F10 is the odd one out on this surface: an aromatic side chain on a strand, with acidic E8 on one side and a run of acids, E13, D14 and D15, a little further along. More acids, D41, D42, D43 and D50, sit in nearby loops. A binder here has to deal with a greasy patch and a great deal of negative charge at once.

The target is the DUF7683 domain-containing protein from Chryseobacterium. The binder is a nanobody, numbered sequentially along the chain shown. The structures are computed models, and every effect on binding is likewise a computed judgement, drawn from how a structure prediction model rated the interface; nothing here has been measured.

Target sequence: MKIVRVIEEFRKEDDYLVKEYILNIDPEKILATLDDLILSDDDYPDEIYDSYFLSKSQLKKLVPFMTEGINPNMDKFIYQLSCYEDNG
Starting binder sequence: QVQLQESGGGLEQPGGSLRLSCATSGVTSNIRALGWYRQAPGKQRELVATFLGTSDANYADFVEGRFTISRDNAKNTVYLQMNGLRPEDTAVYYCHALSKERLQRYNDDYWGQGTQVTVSS

Predicted starting complex, target first:
Amino acid sequence: MKIVRVIEEFRKEDDYLVKEYILNIDPEKILATLDDLILSDDDYPDEIYDSYFLSKSQLKKLVPFMTEGINPNMDKFIYQLSCYEDNG
Amino acid sequence: QVQLQESGGGLEQPGGSLRLSCATSGVTSNIRALGWYRQAPGKQRELVATFLGTSDANYADFVEGRFTISRDNAKNTVYLQMNGLRPEDTAVYYCHALSKERLQRYNDDYWGQGTQVTVSS
């Protein structure tokens, strides 16, 4: 099982997912980096499988783990930390 | 499967009020957006108001403070309170949900059947 972690960029105008930015990060580093992240009741620290909205501050902290650059626009877009399983 | 059922539409006079309801079932913990779109005859479907996975609401500019989205999580229901109705608000109003199951890659869009709102002049 391979987990691909992403920052999702949603357009506020219509909630459309316009882009995914790949993150090279694991759950331990997510929690160390986002020390203000509150996990869902059934999402465990060694999993982090749910999606979480990101503040501008949280997004900036994740930049070092991104494989490509991001030019955030919090006026037009909403950003989420998320993941999916890559089944090959 | 996410199921969405709208109600509360009808005929109103300009300046009147309606409250739309959308009962949701099937998925609650993975909904990323939940709200309302509308489509008038000959026009494209457009966003009216939506919750974006939090209690924060996002409204289209044309709402101009006249509509309020709210939800009752105990009843799995989202509402659209429509005040100051105008003839240009005449449309079919659709409940919309955007959801993603854990570890799935793509979001799924779910739409209700729609409820007609008619504002006569």

Each trial makes one edit to the working design, the best design so far.

## Trial 1: position 50, CDR2

After T50V, how well does this binder bind?

Prediction: probably less well than before. In the starting design, the binder's T50 lies lightly against the target's D15. V50 has no lasting contact with the target. Valine lacks threonine's hydroxyl, so it probably has less to offer an acid. The working design keeps T50.

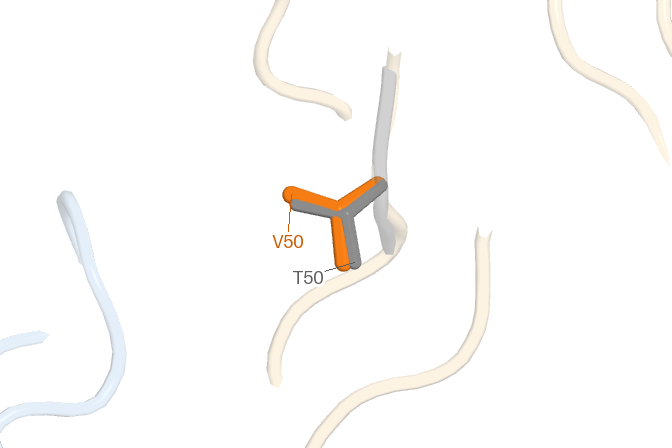
T50V, with the old side chain in gray and the new one in orange; no target residue, which would be blue, is close enough to be drawn. Each close-up shows one of several predicted models, with close polar atoms joined by dashes; the text follows the consensus of the predictions, so the two can differ.

## Trial 2: position 58, CDR2

Does N58E give this binder better affinity for the target than the working design has?

Prediction: no, poorer affinity. The binder's N58 hydrogen-bonds to the backbone of the target's K12. E58 gives that up and only grazes K12, while L52 nearby loses its contact with D15. An acid might be expected to pair with a lysine, but no salt bridge forms in the model, and the neighbouring E13, D14 and D15 probably make a negative charge unwelcome. N58 stays.

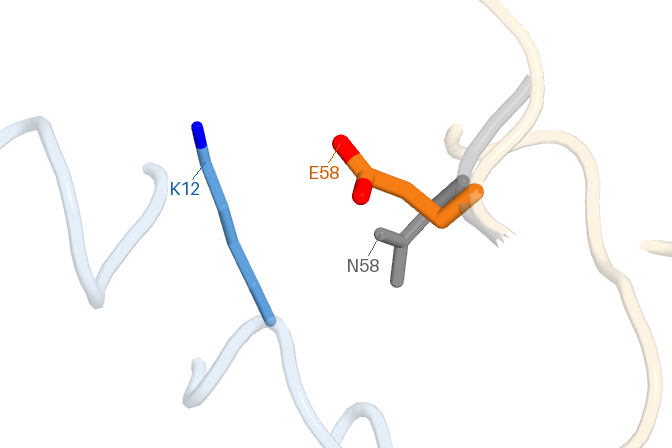
N58E beside the target's K12.

## Trial 3: position 32, CDR1

Does R32K favour binding or disfavour it?

Prediction: it favours binding, by a large margin. The binder's R32 forms a salt bridge with E8, touches F10 and Q80, and hydrogen-bonds to S51, Q80 and S82. K32 keeps the positive charge and the E8 bridge, but only Q80 remains of the other partners. With fewer contacts and a much better predicted result, the contact list doesn't explain the gain. K32 joins the working design.

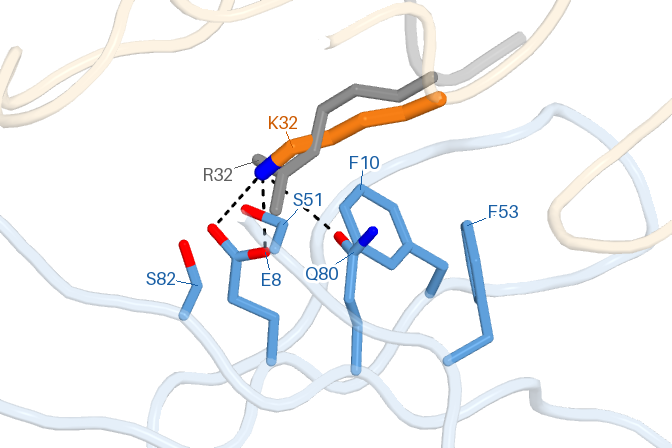
R32K among the target's E8, F10, S51, F53, Q80 and S82.

## Trial 4: position 52, CDR2

Is L52H an upgrade over the working design for binding?

Prediction: no, it's a sideways move. The binder's L52 rests against K12, D15 and I78. H52 hydrogen-bonds to D15 and touches D15, F53 and I78. Elsewhere N107 gains a contact with F10 and L47 loses one with D14. Perhaps the new polar link roughly pays for the lost leucine surface. L52 stays.

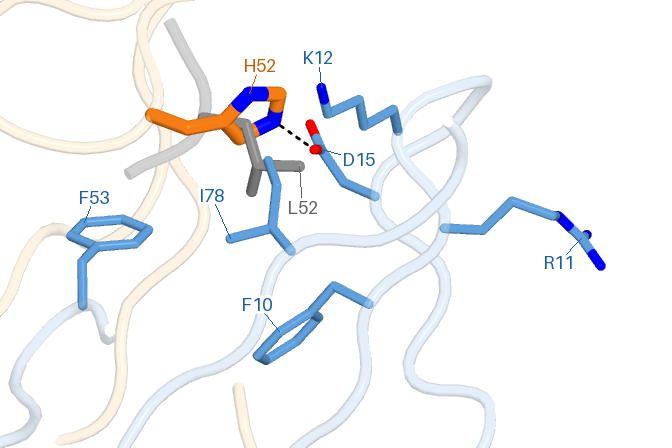
L52H near the target's F10, R11, K12, D15, F53 and I78.

## Trial 5: position 52 again

Real talk: is L52Y bad news for binding?

Prediction: yes, binding suffers. Y52 makes the same direct contacts that H52 made, including the hydrogen bond to D15, so these can't explain why it fares worse. Around it, K32 swaps its hydrogen bond with Q80 for a contact with S51, and L47 again lets go of D14. Tyrosine's greater bulk may be part of the cost. L52 stays.

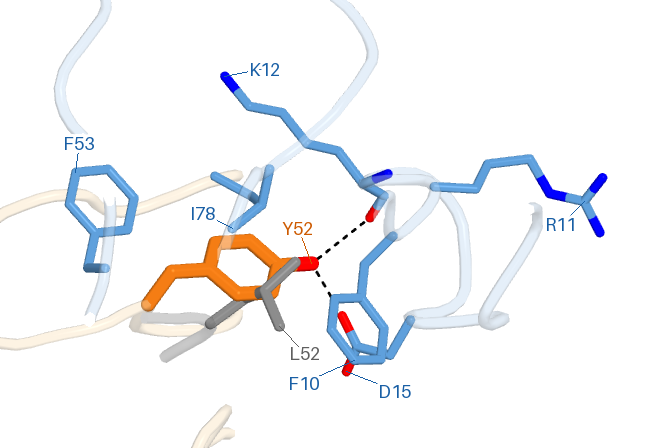
L52Y near the target's F10, R11, K12, D15, F53 and I78.

## Trial 6: position 103, CDR3

Say whether L103F hurts or helps the binder's binding to the target.

Prediction: it hurts, and badly. The binder's L103 touches Y49, and its backbone hydrogen-bonds with the backbone of E85. F103 keeps both and adds contacts with I3 and E85. Next door, R102 gains a salt bridge with D43 but loses its contacts with D42 and D43; L47 also loses D14. The tally doesn't account for so large a drop, though the bulkier ring may fit poorly. L103 stays.

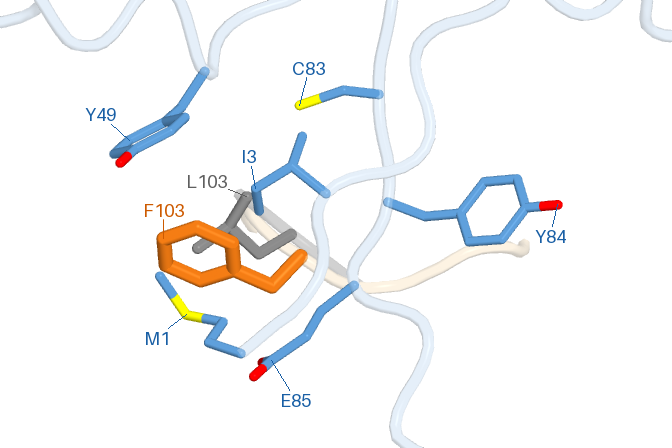
L103F near the target's M1, I3, Y49, C83, Y84 and E85.

## Trial 7: position 107, CDR3

After N107Y, how well does this binder bind?

Prediction: probably better than before. The binder's N107 only brushes E8, F10 and L17. Y107 settles firmly against all three and hydrogen-bonds to E8 and Q80. K32 shifts too, trading its E8 salt bridge for one with D50 and losing Q80. Tyrosine likely suits this mixed spot because it offers both an aromatic ring and a polar hydroxyl. Y107 joins the working design.

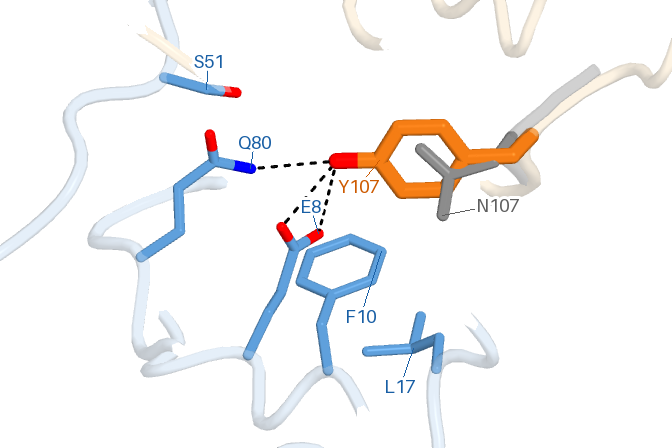
N107Y among the target's E8, F10, L17, S51 and Q80.

## Trial 8: position 34, CDR1

Does L34I give this binder better affinity for the target than the working design has?

Prediction: no, about equal affinity. Neither L34 nor I34 holds any lasting contact with the target. The two side chains are equally nonpolar and the same size, so a small effect is unsurprising. L34 stays.

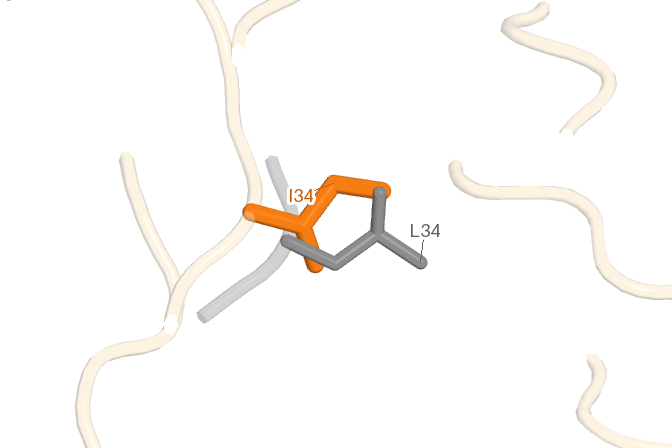
L34I, with no target residue close enough to be drawn.

## Trial 9: position 105, CDR3

Does R105L favour binding or disfavour it?

Prediction: it disfavours binding. The binder's R105 forms a salt bridge with E20 and lies against Y84. L105 keeps Y84 but, having no charge, leaves E20 unpaired. That lost pairing is the likely reason. R105 stays.

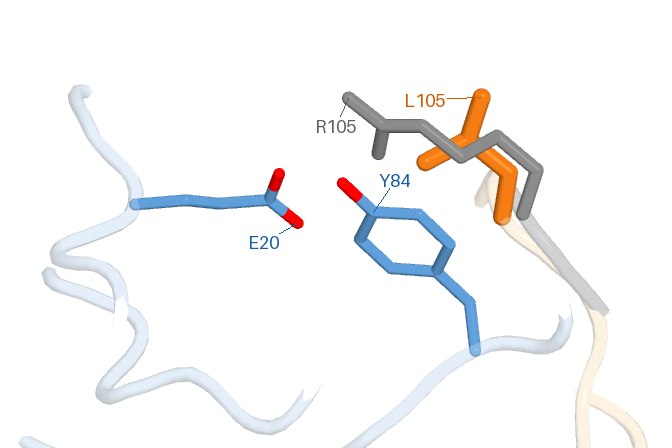
R105L beside the target's E20 and Y84.

## Trial 10: position 107 again

Is Y107W an upgrade over the working design for binding?

Prediction: no, it's a downgrade, and a large one. W107 still hydrogen-bonds to E8 and touches E8 and F10, but it loses the hydrogen bond to Q80 and swaps L17 for S51. K32's salt bridge with D50 goes as well. Tryptophan is aromatic but larger, and it has no hydroxyl, so it probably can't stand in for tyrosine here. Y107 stays.

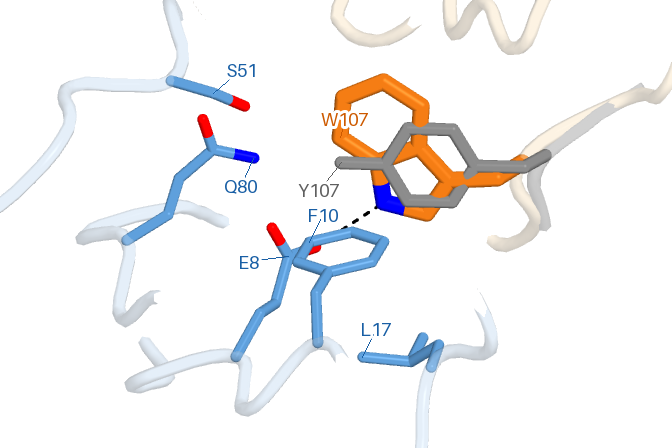
Y107W among the target's E8, F10, L17, S51 and Q80.

## Trial 11: position 52, a smaller side chain

Real talk: is L52V bad news for binding?

Prediction: yes, binding suffers greatly. In the working design L52 now reaches F10, D15, F53 and I78; V52 keeps only D15 and I78. K32 loses its D50 salt bridge and turns to F10 and D15, Y37 loses its hydrogen bond to the backbone of D14, and L47 loses D14. N30 gains a hydrogen bond to the backbone of S51. Valine's smaller nonpolar surface may be too little here. L52 stays.

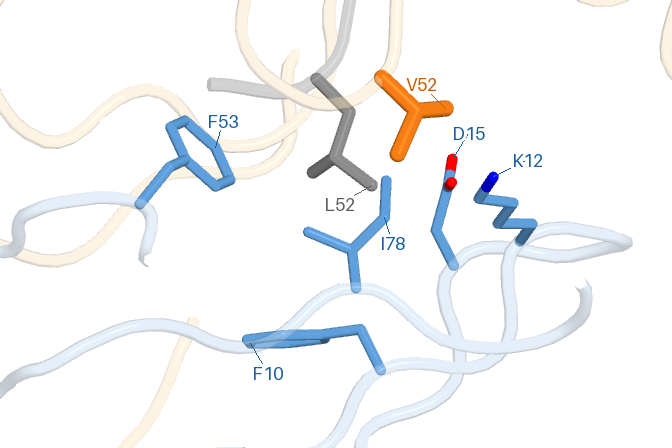
L52V near the target's F10, K12, D15, F53 and I78.

## Trial 12: position 98, CDR3

Say whether L98Y hurts or helps the binder's binding to the target.

Prediction: it hurts, by a large margin. The binder's L98 sits lightly against F10 and D15, and Y98 holds neither. K32 again gives up D50 for F10, while Y37 and L47 lose their links to D14. New bonds, from N30 to S51 and from K100 to E8, don't rescue the prediction. The larger, more polar tyrosine may not suit leucine's place. L98 stays.

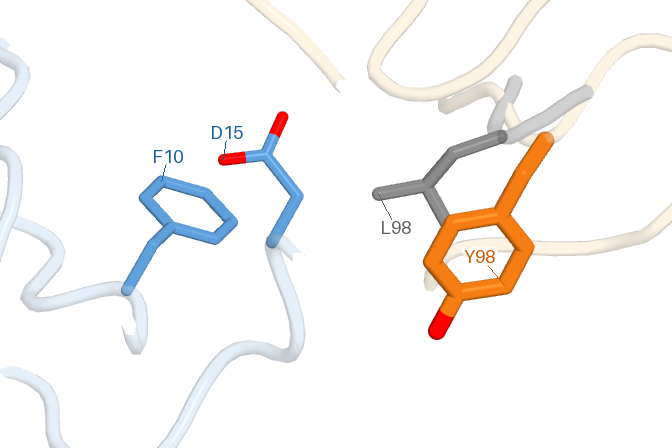
L98Y near the target's F10 and D15.

## Trial 13: position 102, CDR3

After R102G, how well does this binder bind?

Prediction: probably less well than before. The binder's R102 forms salt bridges with D42 and D50, hydrogen-bonds to the backbone of D42, and touches D42, D43, Y49 and D50. G102 does none of this. L47 picks up D15, and L103 picks up Y84 and E85. Glycine has no side chain, let alone a charged one, to answer these acids, which is the likely cause. R102 stays.

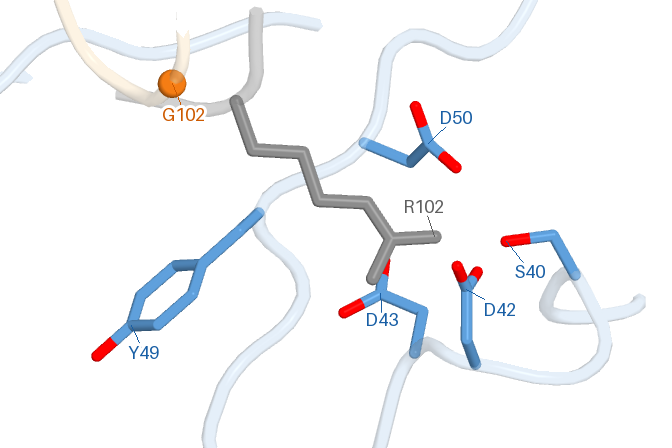
R102G among the target's S40, D42, D43, Y49 and D50.

## Trial 14: position 33, CDR1

Does A33I give this binder better affinity for the target than the working design has?

Prediction: yes, better affinity. The binder's A33 just reaches D15, whereas I33 makes full contact with D15 and F10. The larger nonpolar side chain probably covers more of F10's greasy surface. I33 joins the working design.

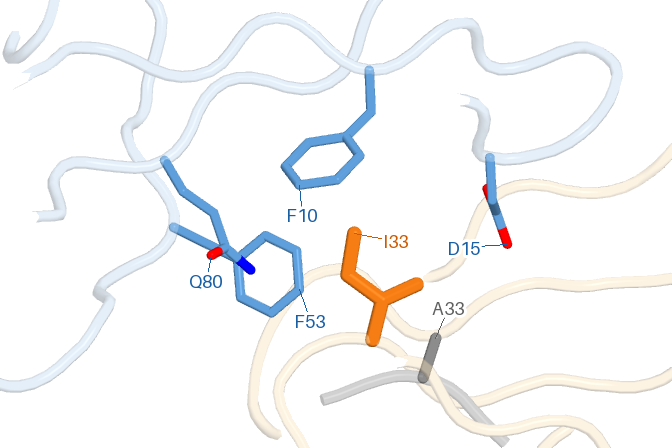
A33I near the target's F10, D15, F53 and Q80.

## Trial 15: position 32 again

Does K32S favour binding or disfavour it?

Prediction: neither, it seems. K32 has a salt bridge with D50, a contact with S51 and a hydrogen bond from its own backbone to Q80; S32 has no lasting contact. I33 loses D15, K100 its hydrogen bond to S82, and R102 its hydrogen bond to the backbone of D41. N30, however, hydrogen-bonds to S40, touches D50 and pairs backbone to backbone with S51, which may make up the difference. K32 stays.

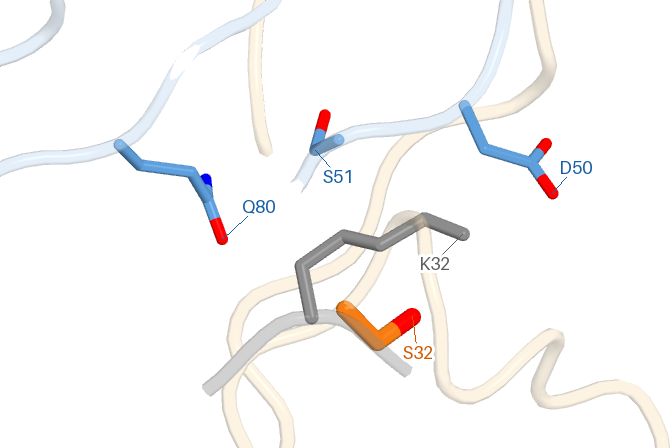
K32S near the target's D50, S51 and Q80.

## Trial 16: position 105 again

Is R105T an upgrade over the working design for binding?

Prediction: no, it's a downgrade. T105 still touches Y84, but the salt bridge with E20 is gone, just as it was with leucine. Threonine is polar yet uncharged, so the missing positive charge is again the likely reason. R105 stays.

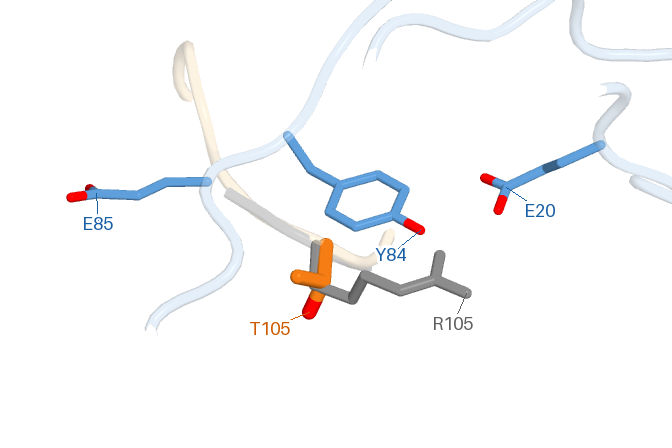
R105T beside the target's E20, Y84 and E85.

## The final design and what this target wants

The overall best is the working design after trial 14, the start plus R32K + N107Y + A33I. It is predicted to bind far better than the starting design.

Final binder sequence: QVQLQESGGGLEQPGGSLRLSCATSGVTSNIKILGWYRQAPGKQRELVATFLGTSDANYADFVEGRFTISRDNAKNTVYLQMNGLRPEDTAVYYCHALSKERLQRYYDDYWGQGTQVTVSS

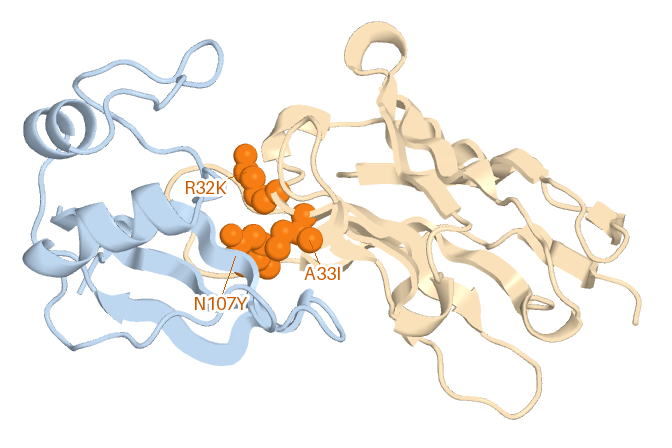
The whole final complex, with the target in pale blue, the binder in pale orange, and the side chains that differ from the start shown as orange spheres.

The predictions favor a binder that answers the acids with positive charge and the greasy patch with well-sized nonpolar groups. Arginine suits position 105, facing E20, where both uncharged replacements do worse, and position 102, facing D42, D43 and D50, where only glycine was tried. At 107, tyrosine is favored beside E8, F10 and L17; asparagine does worse and tryptophan much worse.

Around F10 and D15, isoleucine is favored over alanine at 33, and leucine over tyrosine at 98. Leucine at 52 is predicted to beat valine and tyrosine, though histidine roughly matches it. Leucine is also favored over phenylalanine at 103, near Y49 and E85.

Position 32 is less clear. Lysine is predicted to be much better than arginine, yet serine does about as well as lysine in the later design, so a positive charge there may not be essential.

At the edge of CDR2, the predictions favor small polar side chains: T50, which hydrogen-bonds to D15 in the final model, and N58, which holds the backbone of K12. What to avoid is an added acid at 58, the loss of arginine at 102 or 105, and the assumption that a bigger side chain with more contacts must be better.